Target, the pyruvate synthase subunit PorC from Methanosarcina barkeri: MKEIRIHGRGGQGSVTAAEMLSVAAFEDGKFSQAFPAFGVERRGAPVQAFTRINNNPIRLRSQVYTPDYVIVQDATLLETVDVASGVKDDGIIIVNTTENPESLKLNTKARVMTVDATKVAMDIIGVPIVNTVLLGAFAGATGEINVESIQHAIRARFSGKVGEKNANAIQKAYKLIRGEEA

Starting minibinder: MKTVKIEDLDEAGFSLDNFRKAVEANGIDIDDIDHVSFFPFRSRRDGKDYFLVMAYFRSSPGALHIDARKR

Backbone model:
């Protein structure tokens, strides 16, 4: 079983990103869950969402306390939230930032990776919607879900040109985090 | 994409019986579900259409569970 924690701010679509990972996992022939953190969310406040992915049915309904992977949608969260909390030593943390991973100084043994998903979103989509873009980075960094399955889930969720722009941005982020594009 | 209270499912044009079968197949008690969100999804893996379902539980505030069912 692989567990993903997504950190964002209210209104940044953290739950939508968790849902789209779950749909992509289904497309890859896996079992999955997606859910928000328990409690009341307020706009702009730190929020969490979770995805579980497994080769067998999932019976758990608890929160994720020891994630394999962490996605951070907004680097300003690093100032107030311990985004590395409970992450496994062999885990991966992906941060949307212009900073190098070393400069973030996260207290963890997990691999820290970065991508400027905001720039990708602005360049390809025209708005700073990073939640979908970071799913491409997730696929590229972890290999847990095929990037094509993420793109297909996104096109099913967002029709027409919006879906295509998001799918293109997902592919760009996938290549960037893998070092396959400039 | 459509969000519907479980008691309003038939009025919203969805089969409660098909939904009950889907949740029971996943070991879920339908009485623990407050509302659901649906979206249709055609799998490229098998070429079939599904209703992908996010089930929101009464007993666990903010919890989501995705169910995928063959048509």
């Amino acid at each position: 079983m692989k567990e993903i924690r997504i950190h964002g701010r209210g209104g940044q679509g953290s739950v939508t990103a968790a849902e789209m990972l779950s749909v992509a996992a289904f497309e890859d022939g896996k079992f999955s869950q997606a859910f928000p953190a328990f409690g009341v969310e307020r706009r702009g406040a730190p929020v969490q969402a979770f995805t579980r992915i497994n080769n067998n049915p999932i019976r758990l309904r608890s929160q994720v306390y020891t994630p394999d992977y962490v996605i951070v949608q907004d680097a300003t969260l690093l100032e107030t939230v311990d985004v590395a909390s409970g992450v496994k030593d062999d885990g991966i943390i992906i941060v949307n930032t212009t900073e190098n991973p070393e400069s973030l100084k996260l207290n963890t043994k997990a691999r820290v990776m970065t991508v400027d998903a905001t720039k990708v979103a602005m360049d390809i989509i025209g708005v700073p919607i990073v939640n979908t873009v970071l799913l491409g980075a997730f696929a590229g960094a972890t290999g847990e879900i095929n990037v094509e399955s993420i793109q297909h889930a996104i096109r099913a969720r967002f029709s027409g040109k919006v879906g295509e722009k998001n799918a293109n941005a997902i592919q760009k982020a996938y290549k960037l985090i893998r070092g396959e594009e400039a | 994409m459509k969000t519907v209270k479980i008691e309003d499912l038939d009025e919203a044009g969805f089969s409660l019986d098909n939904f009950r079968k889907a949740v029971e197949a996943n070991g879920i008690d339908i009485d623990d579900i407050d509302h659901v969100s649906f979206f249709p999804f055609r799998s490229r893996r098998d070429g079939k259409d599904y209703f992908l379902v996010m089930a929101y539980f009464r007993s666990s505030p903010g919890a989501l569970h995705i169910d995928a069912r063959k048509r």

None of these binders was made or assayed, so every structure and binding effect is a prediction.

## Mutant 1

What does N26S+I28V+R44E do to the starting design? Binder N26 grazes target R59, and binder I28 has no lasting contact. The binder's loop residue R44 forms a salt bridge with target E27, hydrogen-bonds to E27 and E148, and rests against H152.

The mutant is computed to be unfavorable and is dropped. No reliable binding mode emerges, so the contacts cannot show which change is responsible.

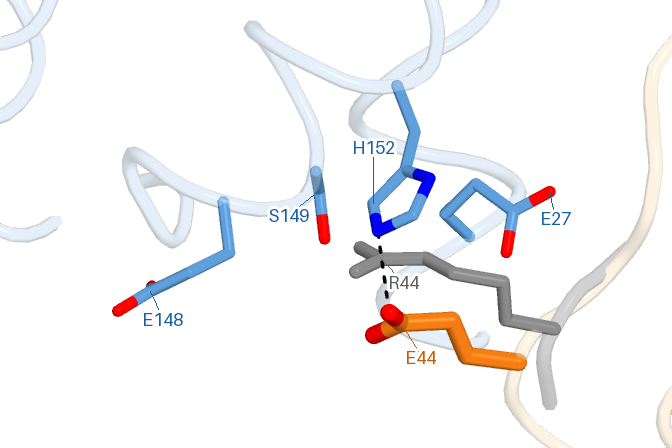
R44E near target E27, E148 and H152, with the old side chain gray, the new one orange and target residues blue. These views use one predicted model apiece and draw its polar contacts as dashes; the description keeps to bonds found in a majority of the models.

## Mutant 2

How does N26S+R44E+G62S+D67I compare with the start? The first two changes recur. Binder loop residue G62 brushes target F35, while D67, on the binder's fourth strand, has no stable partner.

The modelled interface improves, and this becomes the current lead. The binder shifts, setting S62 against target F38 and I67 against target F26, while its H65 gains hydrogen bonds to target E19 and A34. Isoleucine plausibly suits an aromatic neighbor better than charged aspartate does. Binder E44 keeps a backbone hydrogen bond to target E27, so the lost salt bridge appears dispensable.

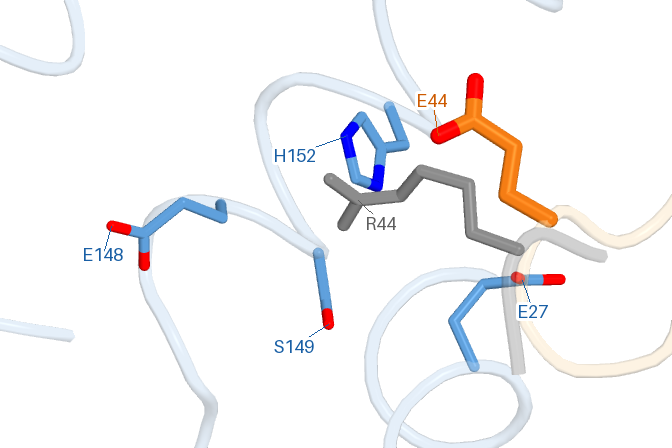
R44E beside target E27, E148, S149 and H152.

## Mutant 3

What follows from Y50M+L52H+H65V? On the binder's third strand, Y50 lies against target F26 and L52 against target V23. On its fourth, H65 hydrogen-bonds to target E19 and pairs backbones with target A34.

These changes are predicted to destabilize the complex greatly, and none is kept. No dependable pose is found. Disturbed packing over the hydrophobic target residues V23 and F26 is one possible cause.

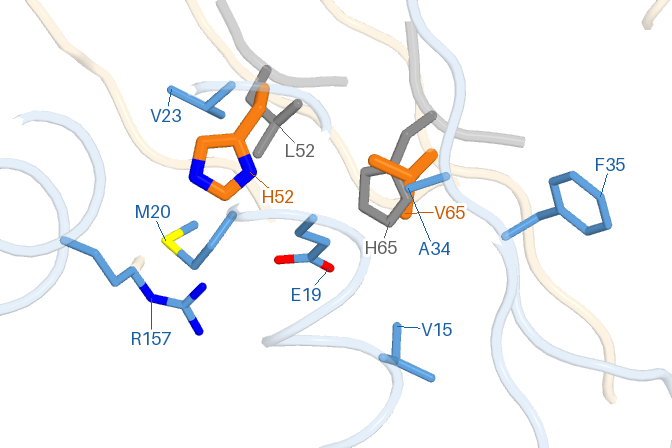
H65V and L52H near target E19, V23 and A34.

## Mutant 4

How does D32E+S43H+E44K+H65F fare? Binder D32 forms a salt bridge with target R61. Binder S43 and E44 hydrogen-bond to target E27, with E44 also touching target H152, and binder H65 engages target E19 and A34.

The modelled interface deteriorates sharply, leaving the current lead in place. The binder has no convincing placement. Larger rings at its positions 43 and 65 may crowd the target, though neither change is isolated.

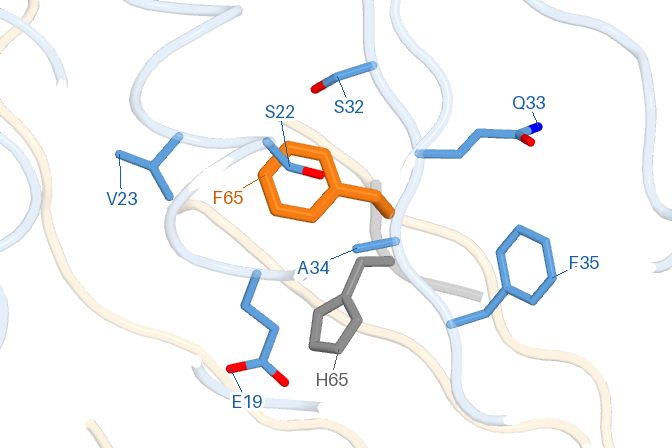
H65F near target E19, S22 and A34.

## Mutant 5

What is the effect of I28Q+S43Y+E44R+Y50K? Binder I28 skims target R61, binder S43 and E44 hold target E27, and binder Y50 covers target F26.

This set is computed to be strongly unfavorable and is discarded. Without a trustworthy pose, explanations are tentative, but lysine removes the aromatic surface facing target F26, and tyrosine may be too large for the serine's site.

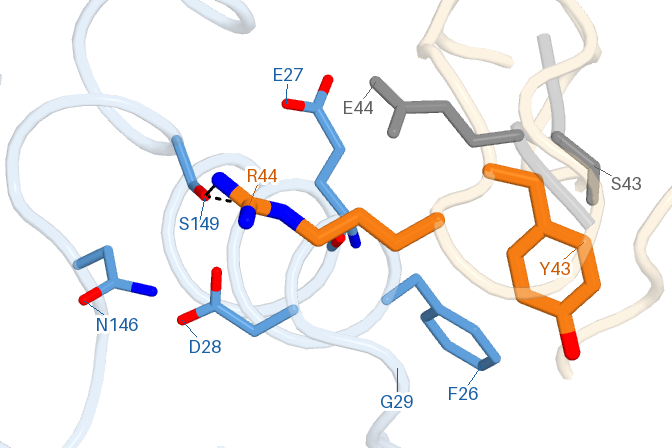
E44R and S43Y near target F26, E27 and S149, with the old binder overlaid on the new pose.

## Mutant 6

Does E24Y+S43V+L52R help or hurt? The backbone of binder helix residue E24 hydrogen-bonds to target R59. Binder S43 bonds to target E27, and binder L52 touches target V23.

It is predicted to destabilize the complex, so the current lead stands. Binder Y24 keeps the backbone bond, V43 meets target V23, F26 and E27, and R52 gains a salt bridge with target E19. However, binder positions 43 and 44 both lose hydrogen bonds to target E27, and binder F41 leaves target V23 and F26. Those losses probably outweigh the new charge pair.

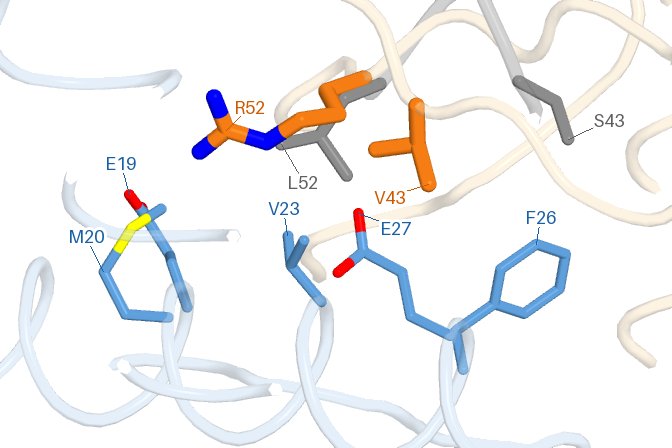
S43V and L52R near target E19, V23 and E27, with the old binder overlaid on the new pose.

## Mutant 7

What happens with L52N+P61D+H65A? Binder L52 contacts target V23, binder loop residue P61 grazes target F38, and binder H65 bonds to target E19 and A34.

The modelled interface improves greatly, and all three changes join the current lead. Binder N52 now hydrogen-bonds to target E19 while still touching V23. Binder A65 retains the backbone pairing with target A34, and D61 remains peripheral. Binder M54 and A63 gain packing on target E19 and P36 respectively, although binder D32 loses its salt bridge.

Perhaps alanine lets the strand settle closer while asparagine takes over histidine's polar role. The individual contributions cannot be separated.

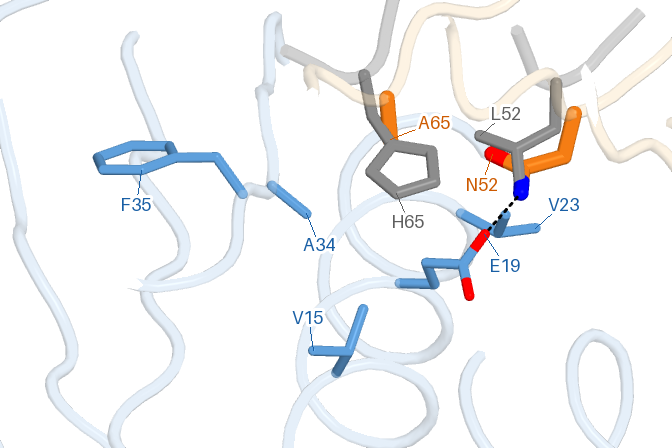
H65A and L52N beside target E19, V23 and A34.

## Mutant 8

Where does E24Y+F41L+R42L leave the design? Binder E24 and R42 use their backbones to bond to target R59 and H152 respectively. F41, on the binder's second strand, lies across target V23 and F26.

The result is computed to be unfavorable and is not kept. Both backbone bonds disappear, as does the bond from binder S43 to target E27. Binder L41 contacts target E19, M20, V23 and R157 but misses F26, suggesting that the phenylalanine helped position this strand.

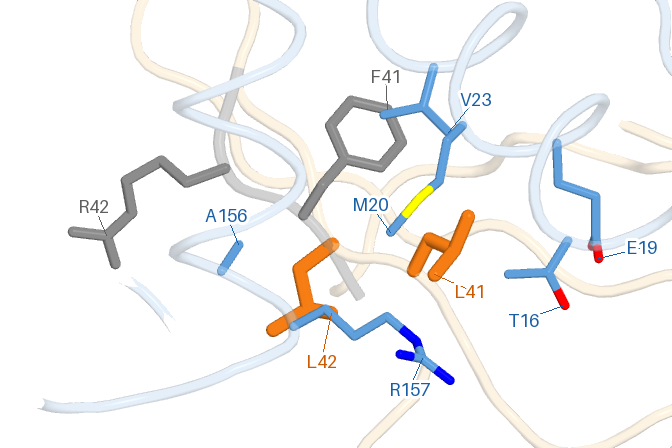
F41L and R42L near target M20, V23 and R157, with the old binder overlaid on the new pose.

## Mutant 9

What comes of G27W+Y50V+M54K? Binder loop residue G27 lightly touches target R59 and R61. Binder Y50 rests on target F26, and binder M54 on target E19.

A large destabilization of the complex is predicted, and the current lead is retained. Binder W27 lies against target R59, V50 still reaches target F26, and K54 forms a salt bridge with target E19. These contacts do not readily explain the drop. Valine may cover the ring less fully, and partly burying lysine may cost more than its salt bridge returns.

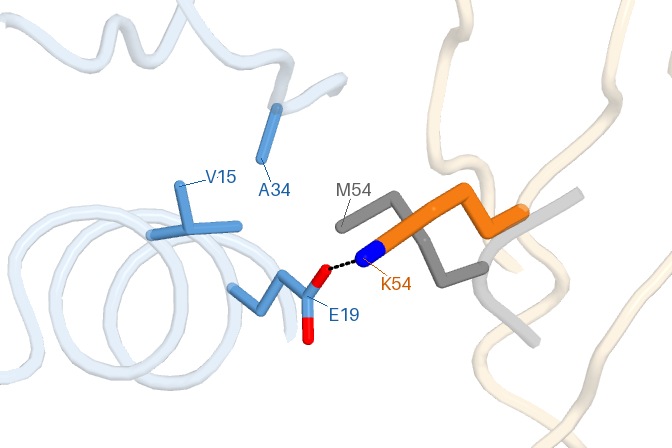
M54K near target V15, E19 and A34.

## Mutant 10

How does the binder respond to L9I+L16E+A25S+I28V? Its L9 and L16 make no persistent target contact, its A25 backbone bonds to target R59, and its I28 brushes target R61.

The modelled interface deteriorates, so these changes are set aside. Contacts at all four positions stay as they were, while binder M1 leaves target R157. The cause is unclear, though a charge replacing leucine in the binder's helix could disturb its fold.

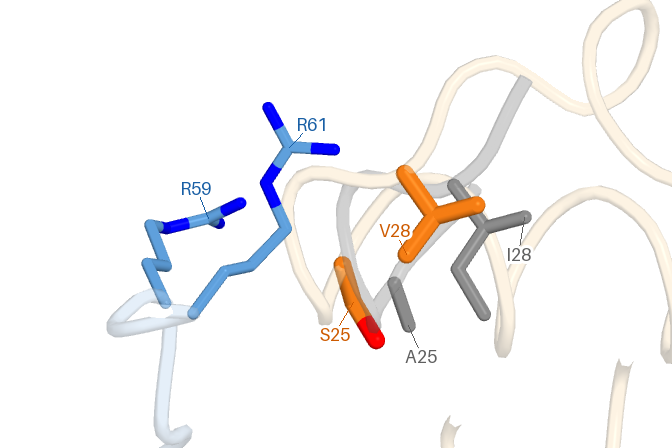
A25S and I28V beside target R59 and R61.

## Mutant 11

What should be expected from E44S+D61Q+A63F? Binder E44 hydrogen-bonds to target E27 and H152, binder D61 skims target F38, and binder A63 sits against target P36.

The combination is computed to be highly unfavorable and goes no further. Binder S44 adds a bond to target E27 but loses the one to H152, Q61 loses contact, and F63 reaches target V15 as well as P36. Binder N52 no longer bonds to target E19, possibly because the bulky phenylalanine displaces the sheet.

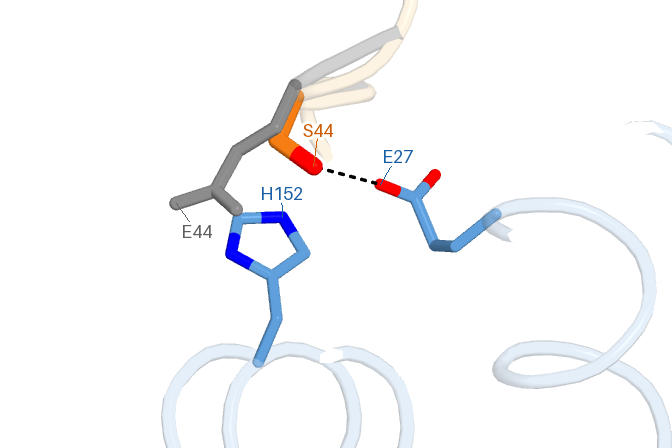
E44S with target E27 and H152.

## Mutant 12

What does I28Q+E44R+F57Q do? Binder I28 grazes target R61, and binder F57 packs against that same arginine. Binder E44 bonds to target E27 and H152.

The predicted effect is about neutral, and the current lead stays. Binder R44 keeps the backbone bond to target E27 and the packing on H152, with a hydrogen bond now going to S149. Binder Q28 and Q57 only brush target R61. Unless the changes offset one another, packing there seems to matter little, and binder position 44 accepts either charge.

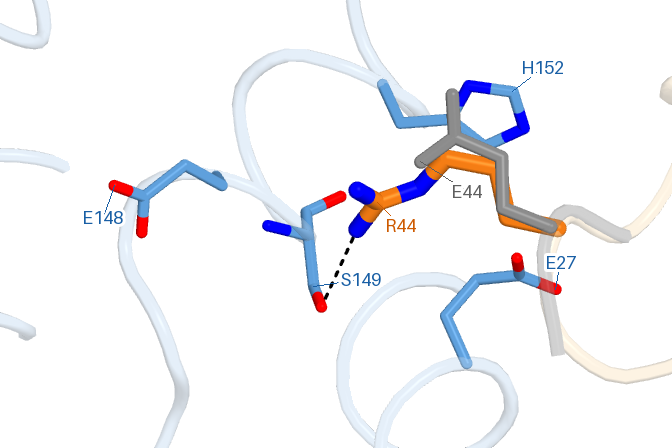
E44R near target E27, S149 and H152.

## Mutant 13

How does E44F+N52S+L64V turn out? Binder E44 engages target E27 and H152, binder N52 spans target E19 and V23, and binder L64 lies on target Q33 and F35.

The mutant is predicted to destabilize the complex and is passed over. Binder F44 packs against target E27, S149 and H152 but loses the hydrogen bond to H152, while V64 keeps both partners. Binder S52 still bonds to target E19 but no longer reaches V23. Serine may be too short to do both of asparagine's jobs.

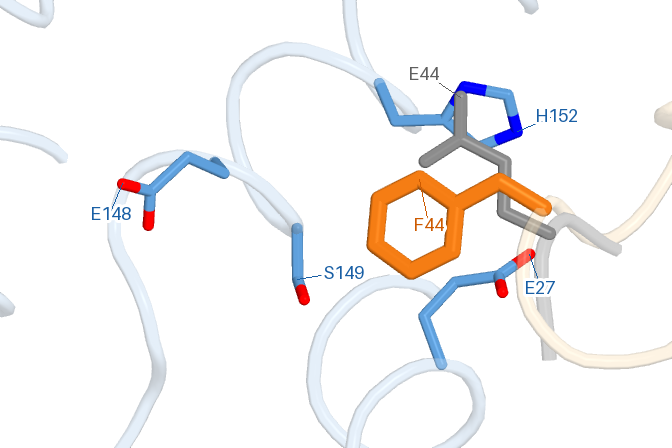
E44F near target E27, S149 and H152.

## Mutant 14

What results from A25S+D34S+A55L? The backbone of binder A25 bonds to target R59. D34 and A55, on the binder's second and third strands, have no regular target partner.

The modelled interface improves slightly, making this the current lead. Binder S25 keeps the backbone bond, and S34 and L55 gain no steady contact. The contacts therefore leave the gain unexplained, although better packing within the binder is conceivable.

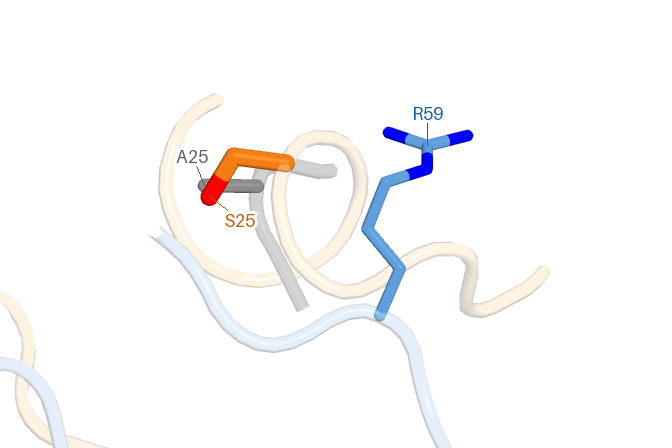
A25S beside target R59.

## Mutant 15

Which way does G13F+S25A+S26N+R45K move the design? Binder G13 has no lasting contact, S25 bonds to target R59, and S26 grazes target I58 and R59. Binder loop residue R45 rests on target G29.

The changes are computed to be unfavorable and are not adopted. Binder F13 finds no partner, A25 keeps its bond, and N26 remains marginal. Binder K45 trades target G29 for hydrogen bonds to F26 and E27, while binder F39 loses target M20 and gains A156. The new bonds may not repay the altered packing, but no single cause is evident.

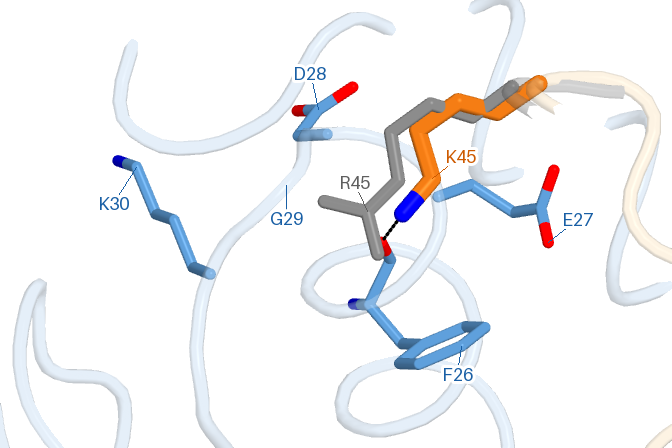
R45K near target F26, E27 and G29.

## What the target wants

The best design overall is mutant 14, predicted to bind far better than the start: MKTVKIEDLDEAGFSLDNFRKAVESSGIDIDDISHVSFFPFRSERDGKDYFNVMLYFRSSDSALAIIARKR

It carries A25S+N26S+D34S+R44E+L52N+A55L+P61D+G62S+H65A+D67I.

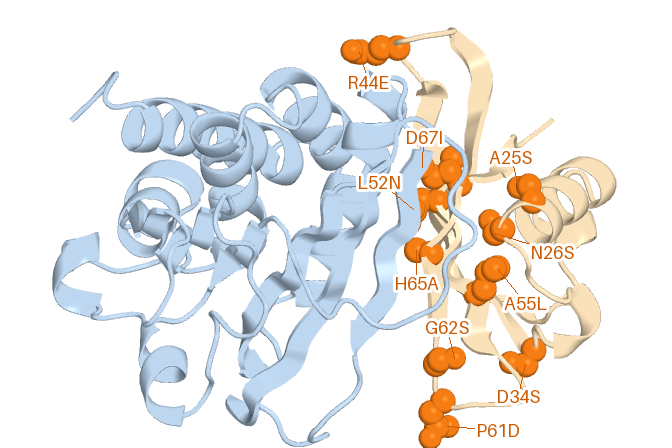
The final complex, with the target pale blue, the binder pale orange and side chains that differ from the start as orange spheres.

Because changes always came in groups, preferences at single positions are inferences. The predictions favor hydrophobic cover for target V23 and F26, supplied by aromatic binder F41 and Y50 and aliphatic I67. Binder F39, M54 and L64 extend that packing to target M20, P36 and F35 respectively.

They also favor compact polar partners for the target's glutamates: binder N52 for E19, and binder S43 for E27. Alanine suits binder positions 63 and 65, where the fourth strand meets target P36 and pairs with A34. Backbone hydrogen bonds from binder positions 25, 42 and 44 hold target R59, H152 and E27 respectively, with either glutamate or arginine acceptable at 44.

The predictions argue against removing the aromatic rings at binder positions 41 and 50, or adding bulk at 43, 63 and 65. They also discourage positive charges at 52 and 54, where mutants lost ground despite forming a salt bridge with target E19.